Q: How does a small helical binder grip a surface made mostly of loops, where acidic side chains sit among aromatic rings and exposed backbone? That is the problem posed by this peptidase inhibitor family I36 protein from Streptomyces.

The target sequence is: MRKKITTLLSVGAMIAGTTVMSATDASAAYSQCPVNEFCIWDNSGYDVLLAYSSKPQPNVGDGRNDRMTSYWNQTDMWISIYDHEDFSRCMLRVEPGGSDAVVDSKINDRLTSFKPGYCETIGTEFSHL

The starting minibinder, 69 residues long, is: DEERRLFERYRDEIVELARRLLAAEPDPARREGYRFLARNPRRFLRSIVRGEGIAEVVRRLERRREALA

Predicted starting complex, target first:
Amino acid sequence: MRKKITTLLSVGAMIAGTTVMSATDASAAYSQCPVNEFCIWDNSGYDVLLAYSSKPQPNVGDGRNDRMTSYWNQTDMWISIYDHEDFSRCMLRVEPGGSDAVVDSKINDRLTSFKPGYCETIGTEFSHL
Amino acid sequence: DEERRLFERYRDEIVELARRLLAAEPDPARREGYRFLARNPRRFLRSIVRGEGIAEVVRRLERRREALA
């Protein structure tokens, strides 16, 4: 199956225009993150977008939690990410503009909540990060 | 080059806006963000230039400054 984005626009783009859409698809993993949002992806290298928000997310939801491997904070705020729902057990404070194509193994596949802010206490397991 | 000049122009503008906002902003999460921007404009800008977000960040900071006035 063609990429979902490609089928939406590929018919109009023609082969040369479709190569533009294909090129955008190669760079689109990063560009899938809307301006001023915090974005999380399932795989390393900004592959398979899971969610984005610039507001508190007390639970990213079934099918999304415990999957994040990469992130990009395209906001001008610190974003704190948490192991548990409801902003429990802070793992990392992400600086404005901060990104990571492959998070530390202690964080990988654990994110359940996140929100703007600078969490006061990093869980002991994550304090060396 | 043109990227360098654009970067330098926005760098100075963001630092100035962030400093003004840091002095007025009551929300701790936003204040810490402005503090980071004022101290690390290059690191921040290099990240968001790929998202075409520089102009939008500047507009958002100006709107916030106006709202706090």

A: It mixes nonpolar and polar contacts. Binder Phe36 and Leu37 in helix 2 and Phe44 in helix 3 gather around target Pro96, while binder Arg43 and Arg60 form salt bridges with target Glu95 and Asp76, respectively. Every structure and binding effect discussed here is computed, not measured.

Q: Take that as the working design. How does predicted affinity change with p.Ser47Tyr/p.Leu61Thr?

A: It falls sharply. Ser47, in helix 3, hydrogen-bonds to target Trp72 and the backbone of Gly97, while Leu61, in helix 4, only grazes target Asp76. The mutant has no reliable placement. A tyrosine ring may be too bulky so near the target's backbone, but either replacement could be responsible.

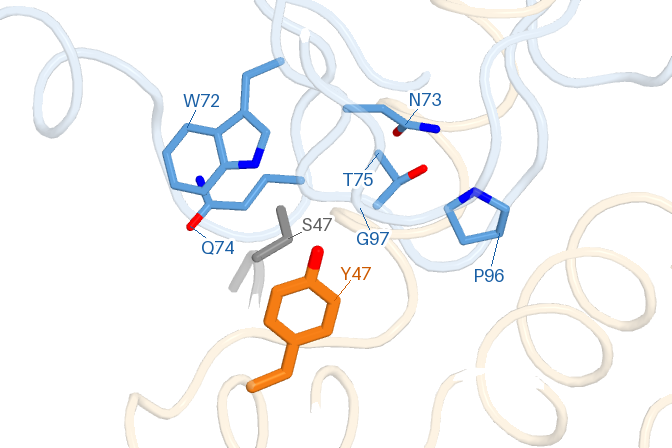
Replacement p.Ser47Tyr overlaid on the earlier pose, with the old side chain gray, the new one orange, and target residues including Trp72 and Gly97 blue. Only one of the repeated predictions is pictured each time, with dashes for its possible hydrogen bonds; only those that persist from model to model count as bonds in the text.

Q: What's p.Gly33Ala/p.Gly51Tyr likely to do to binding?

A: Greatly diminish it, the prediction says. Gly33, in helix 2, lies close to target Trp78 and Pro96, and Gly51, in helix 4, brushes target Val35, Trp72 and Gln74. No convincing complex emerges, perhaps because one or both glycines occupy spots with little room for a side chain.

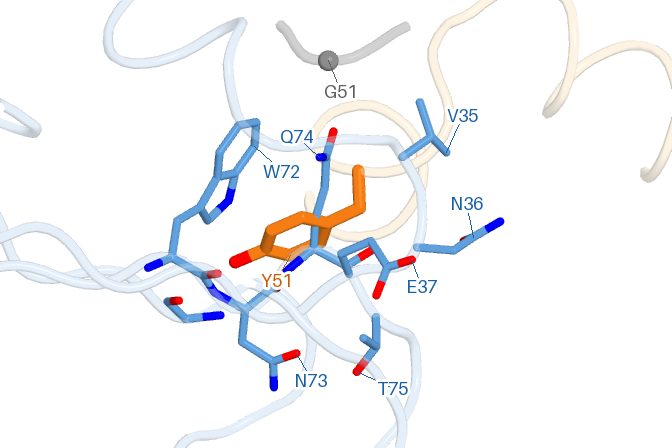
Replacement p.Gly51Tyr on the earlier pose, beside target Val35, Trp72 and Gln74.

Q: Is p.Arg60Glu favourable or unfavourable for binding?

A: Strongly unfavourable, as modelled. Arg60, in helix 4, rests against target Asn36 and pairs with Asp76. With glutamate there, the binder finds no dependable position. The plausible cause is that a salt bridge gives way to repulsion between carboxylates.

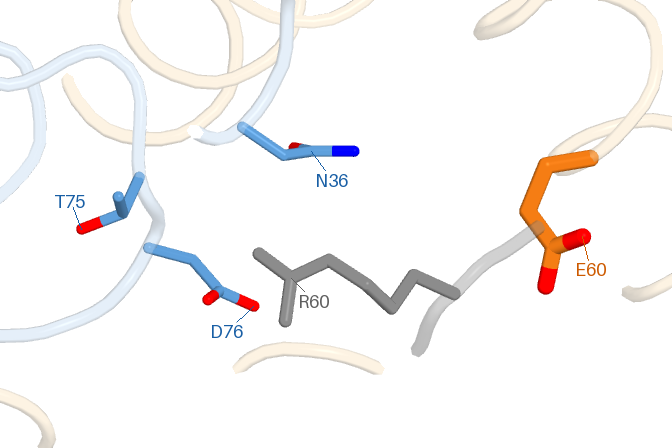
Replacement p.Arg60Glu on the earlier pose, with target Asn36, Thr75 and Asp76.

Q: Quick check on p.Leu37Lys/p.Gly51Gln: gain, loss, or wash?

A: A large predicted loss. Leu37, in helix 2, lies against target Asp76 and Pro96. Lysine could in principle pair with that aspartate, yet the mutant's binding mode is unresolved. Burying a charge beside proline may be costly, or glutamine may crowd the space at binder position 51.

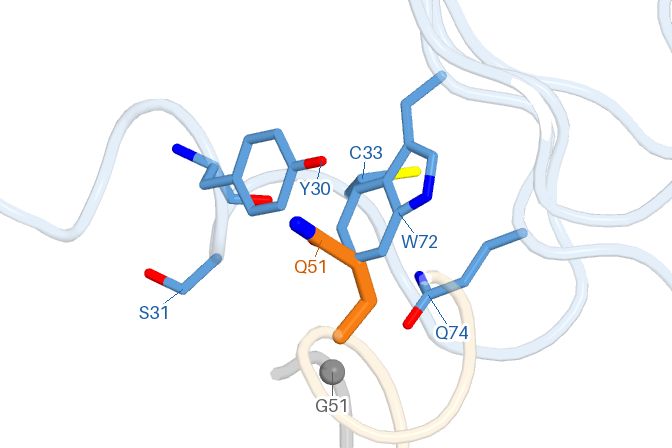
Replacement p.Gly51Gln on the earlier pose, near target Tyr30, Trp72 and Gln74.

Q: Describe the change in predicted affinity from p.Val49Ala.

A: Predicted affinity rises, and Ala49 joins the working design. The position is in the loop after helix 3, and neither valine nor alanine keeps a steady contact with the target in this comparison, so the contacts don't explain the gain.

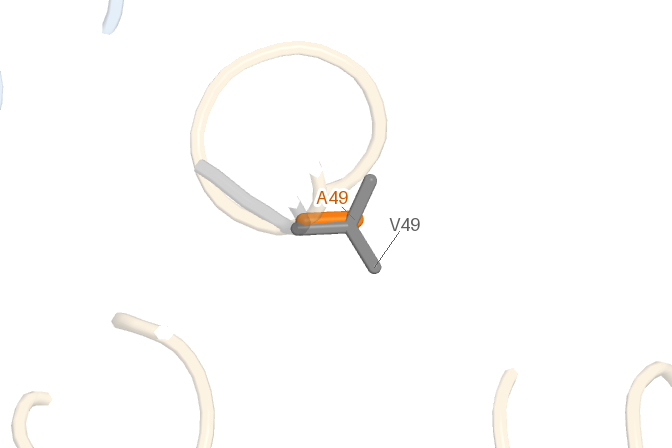
Replacement p.Val49Ala, with no target residue near enough to draw.

Q: What should we expect p.Phe36Leu/p.Arg50Leu to do to binding?

A: Expect it to weaken severely. Phe36 nestles against target Trp78, Glu95 and Pro96. Arg50, in the binder's loop, leans on target Tyr30 and hydrogen-bonds to it and to Ser99. The mutant cannot be placed with confidence. Leucine offers neither an aromatic face nor side-chain hydrogen bonds, and either absence might matter.

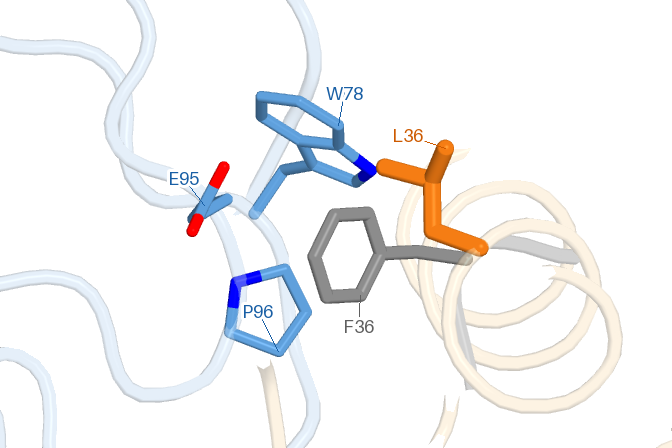
Replacement p.Phe36Leu on the earlier pose, facing target Trp78, Glu95 and Pro96.

Q: State whether p.Ser47Arg/p.Ile48Leu is favourable or unfavourable.

A: Very unfavourable in the prediction. These helix 3 neighbours meet the target at Trp72 and Gly97 for serine, and Gln74 for isoleucine. No clear binding arrangement survives. Arginine, like tyrosine, may overfill position 47, though leucine's altered branching could contribute.

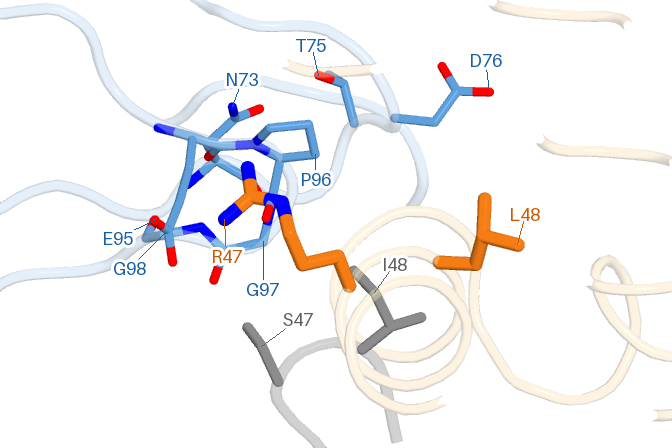
Replacements p.Ser47Arg/p.Ile48Leu on the earlier pose, among target Asn73, Thr75, Pro96 and Gly97.

Q: And p.Glu56Asn: gain, loss, or wash?

A: A heavy computed loss in this design. Glu56, in helix 4, touches target Val35, and the shorter, neutral asparagine leaves the binder without a trustworthy pose. That modest contact doesn't readily explain so large an effect.

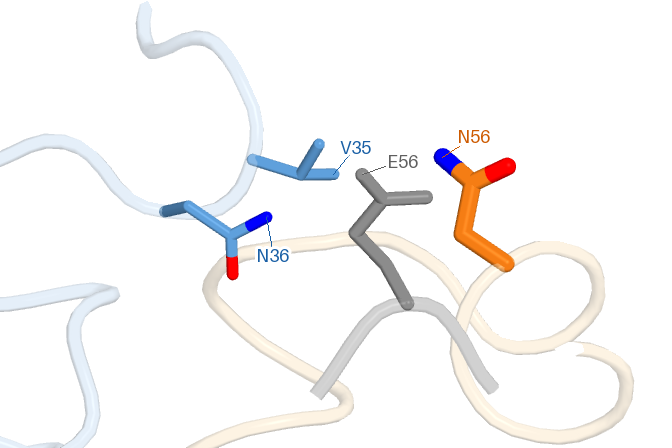
Replacement p.Glu56Asn on the earlier pose, next to target Val35 and Asn36.

Q: Where does predicted affinity go with p.Ser47Gly/p.Val58Ile?

A: It rises, and both replacements are carried forward. Gly47 hydrogen-bonds to target Trp72 through its backbone, although serine's contacts with target Gly97 disappear and binder Arg50 stops resting on target Tyr30. Position 58, in helix 4, has no lasting target contact before or after. Glycine may allow a closer fit, or isoleucine may stabilise the binder; neither can be credited alone.

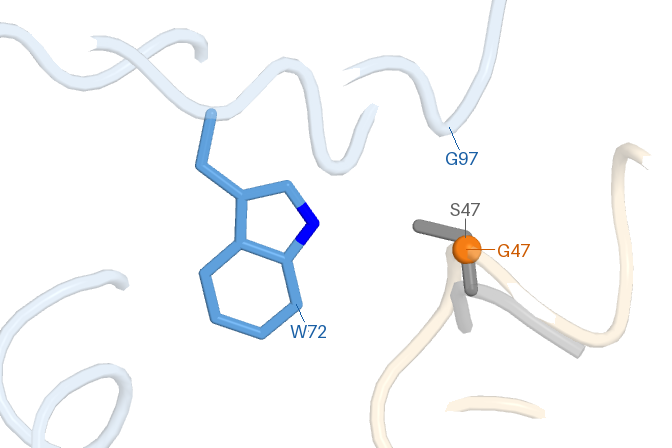
Replacement p.Ser47Gly with target Trp72 and Gly97.

Q: What's the likely effect of p.Arg43Lys/p.Ala49Ile?

A: Much weaker predicted binding. In helix 3, lysine keeps the salt bridge to target Glu95 but loses arginine's packing against it. Ile49, like alanine, makes no steady contact, and binder Leu37 slips off target Asp76. Charge alone may be insufficient at 43, or the loop may dislike a branched residue at 49, which would fit the gain from removing valine.

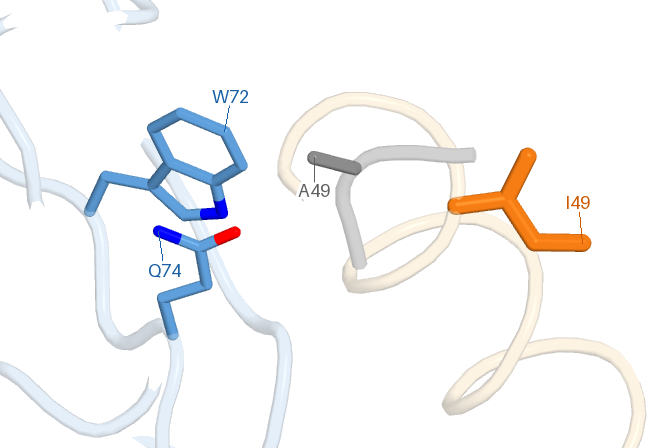
Replacement p.Ala49Ile with target Trp72 and Gln74.

Q: Would p.Arg39Glu be favourable or unfavourable?

A: Markedly unfavourable, by computation. Neither residue at this helix 2 position holds on to the target. Elsewhere, binder Ala29, Arg30 and Arg50 gain contacts with target Pro116, Met77 and Tyr30, respectively, while binder Leu37 leaves target Asp76 and binder Glu56 leaves target Val35. Added negative charge may suit this acidic site poorly, but no direct contact establishes that.

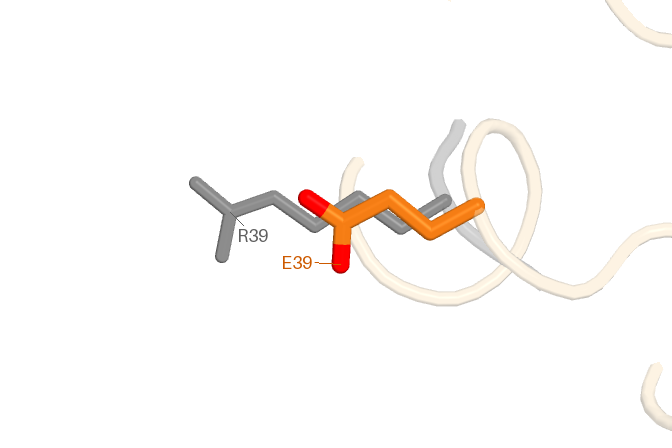
Replacement p.Arg39Glu, with no target residue within drawing range.

Q: Gain, loss, or wash for p.Gly53Ser/p.Val57Ser?

A: A large modelled loss. In helix 4, Gly53 skims target Val35 and Val57 skims target Asn36, whereas neither serine finds a stable partner. The binder shifts: its Arg30 reaches target Met77, but its Leu37, Ile48 and Glu56 part from target Asp76, Gln74 and Val35. These light contacts may help seat the helix.

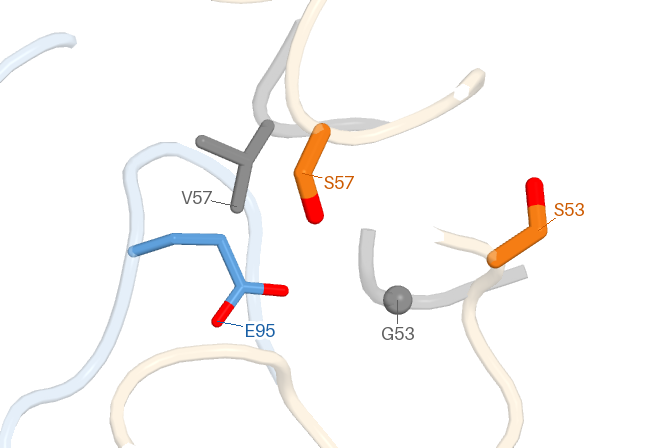
Replacements p.Gly53Ser/p.Val57Ser with target Glu95, the old binder overlaid on the new pose.

Q: Describe what p.Gly47Trp/p.Gly53Val does to predicted affinity.

A: It drops steeply. Gly47 supplies the backbone hydrogen bond to target Trp72, and Gly53 sits by target Val35. Enlarging both leaves no credible docking arrangement. Crowding at 47 would agree with the tyrosine and arginine mutants, though each carries a second replacement.

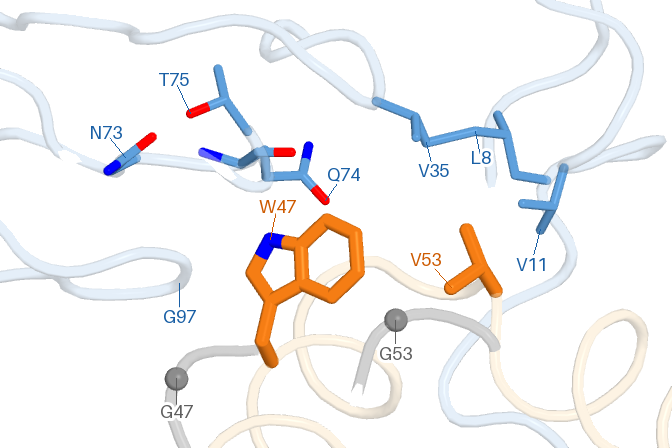
Replacements p.Gly47Trp/p.Gly53Val with target residues including Val35, Gln74 and Gly97.

Q: What's p.Ala29Leu/p.Ile48Glu likely to do?

A: Diminish predicted binding greatly. The binder adopts a different pose. Its position 29, in helix 2, moves from the fringe of target Pro116 and Gly117 to lie against target Ala29, Tyr30, Tyr46 and Trp72. Position 48 trades packing on target Gln74 for a faint touch of Gly117 and Tyr118. Leucine's new contacts thus come with the loss of the original fit.

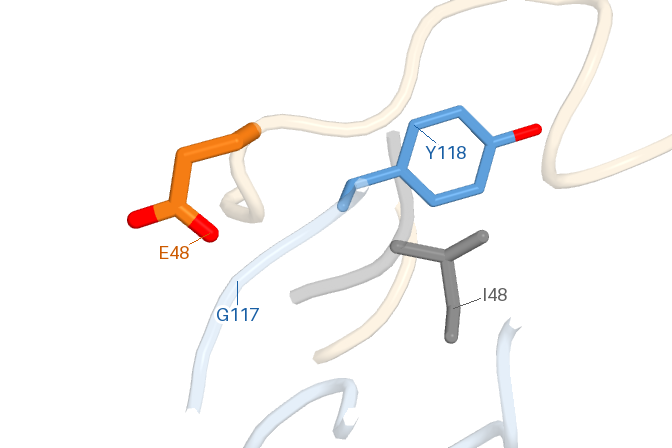
Replacement p.Ile48Glu with target Gly117 and Tyr118, the old binder overlaid on the new pose.

Q: Favourable or unfavourable: p.Glu3Arg/p.Glu56Asn?

A: Favourable, as predicted, and both enter the working design. Asn56 exchanges glutamate's contact with target Val35 for a hydrogen bond to target Asn36. Binder Gly53 also bonds to Asn36 through its backbone, binder Arg50 gains target Val35, and binder Leu37 loses target Asp76. Position 3, in helix 1, has no steady target contact either way.

The same p.Glu56Asn fares badly alone in the earlier design, so context matters. The difference could come from Arg3, perhaps through overall charge, or from the Gly47 and Ile58 now present.

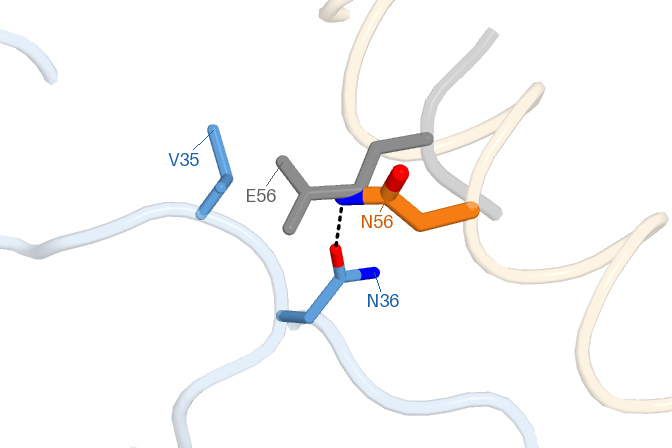
Replacement p.Glu56Asn with target Val35 and Asn36.

Q: Quick check on p.Glu32Pro/p.Phe36Thr: gain, loss, or wash?

A: A major predicted loss. Glu32, in helix 2, makes a backbone hydrogen bond to target Trp78 and lies against Tyr118, while Phe36 covers target Trp78, Glu95 and Pro96. Where the mutant sits is uncertain. Proline may distort the helix, and threonine probably cannot fill the ring's place.

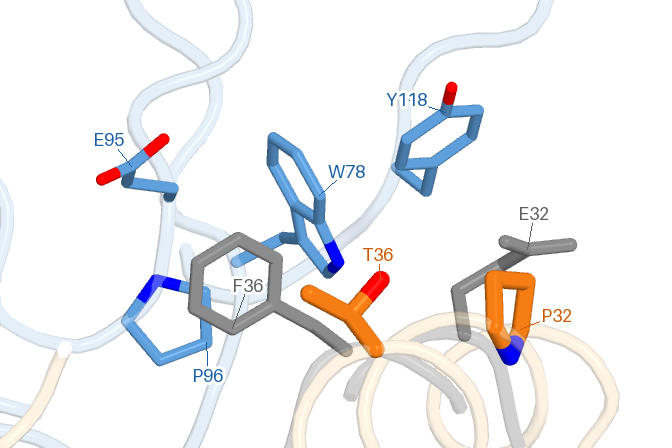
Replacements p.Glu32Pro/p.Phe36Thr on the earlier pose, with target Trp78, Glu95, Pro96 and Tyr118.

Q: How does predicted affinity respond to p.Arg43Phe/p.Glu52Gln?

A: It falls a long way. Arg43 pairs with target Glu95, and Glu52, in helix 4, rests on target Val35. No well-defined complex results. Phenylalanine cannot form the salt bridge, which seems the likelier cause, though the replacements aren't separated.

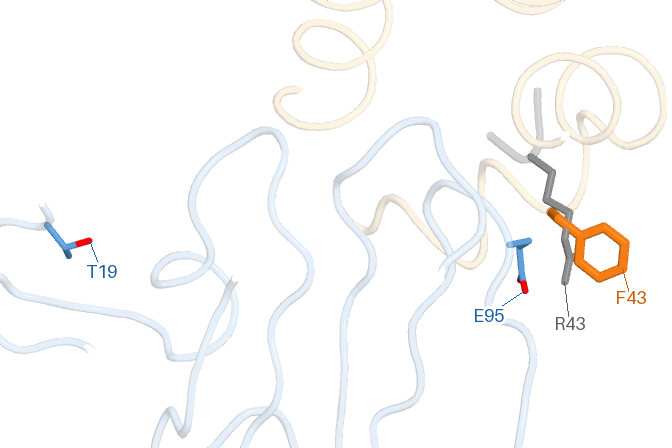
Replacement p.Arg43Phe with target Thr19 and Glu95.

Q: What's p.Arg30Trp/p.Phe36Leu likely to do to binding?

A: Weaken it greatly, according to the model. Arg30, in helix 2, only brushes target Met77, whereas Phe36 fits against target Trp78, Glu95 and Pro96. As with the other mutants lacking that ring, no reliable pose appears. This points toward Phe36, without clearing the bulky tryptophan.

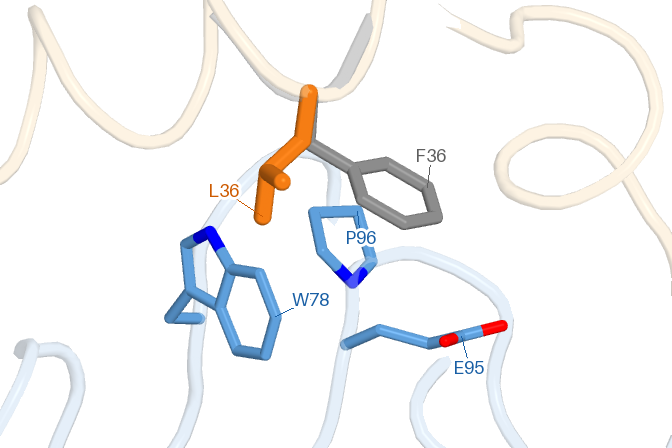
Replacement p.Phe36Leu on the earlier pose, beside target Trp78, Glu95 and Pro96.

Q: Which design comes out best overall?

A: The one carrying p.Glu3Arg/p.Ser47Gly/p.Val49Ala/p.Glu56Asn/p.Val58Ile. It is predicted to bind far better than the start, with a confidently modelled interface.

Its sequence is: DERRRLFERYRDEIVELARRLLAAEPDPARREGYRFLARNPRRFLRGIARGEGIANVIRRLERRREALA

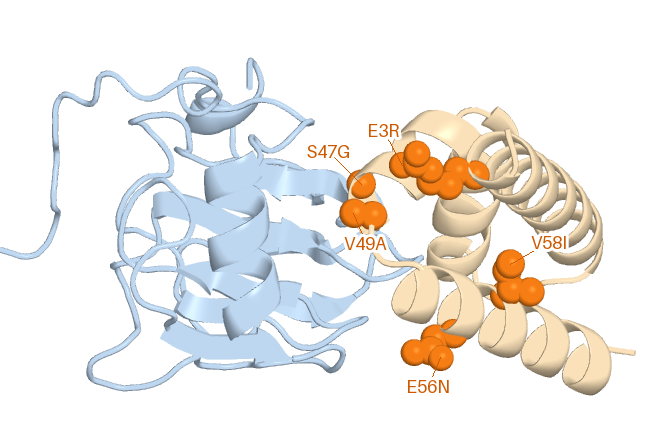
The whole final complex, with the target pale blue, the binder pale orange, and side chains that differ from the start as orange spheres.

Q: So what does this target want from a binder?

A: The predictions favour a nonpolar cluster around target Pro96, made of binder Phe36, Leu37 and Phe44, with Phe36 also reaching target Trp78. They favour arginines at binder positions 43 and 60 to meet target Glu95 and Asp76, and isoleucine at 48 against target Gln74.

They also favour close backbone approach: binder Glu32, Gly47 and Gly53 use their main chains to hydrogen-bond to target Trp72 for Gly47, Trp78 for Glu32 and Asn36 for Gly53. In the final loop, small Ala49 rests on target Tyr30, while Arg50 bonds to target Gln74 and the backbone of Tyr30 and Cys33. Binder Asn56 suits target Asn36, but is favoured only in the company of other replacements.

The predictions argue against turning binder Arg39 or Arg60 into glutamate, each harmful on its own. With less certainty, because the replacements come in pairs, they argue against bulk at binder positions 47, 51 and 53, a charge at 37 or 48, and losing the aromatic ring at 36.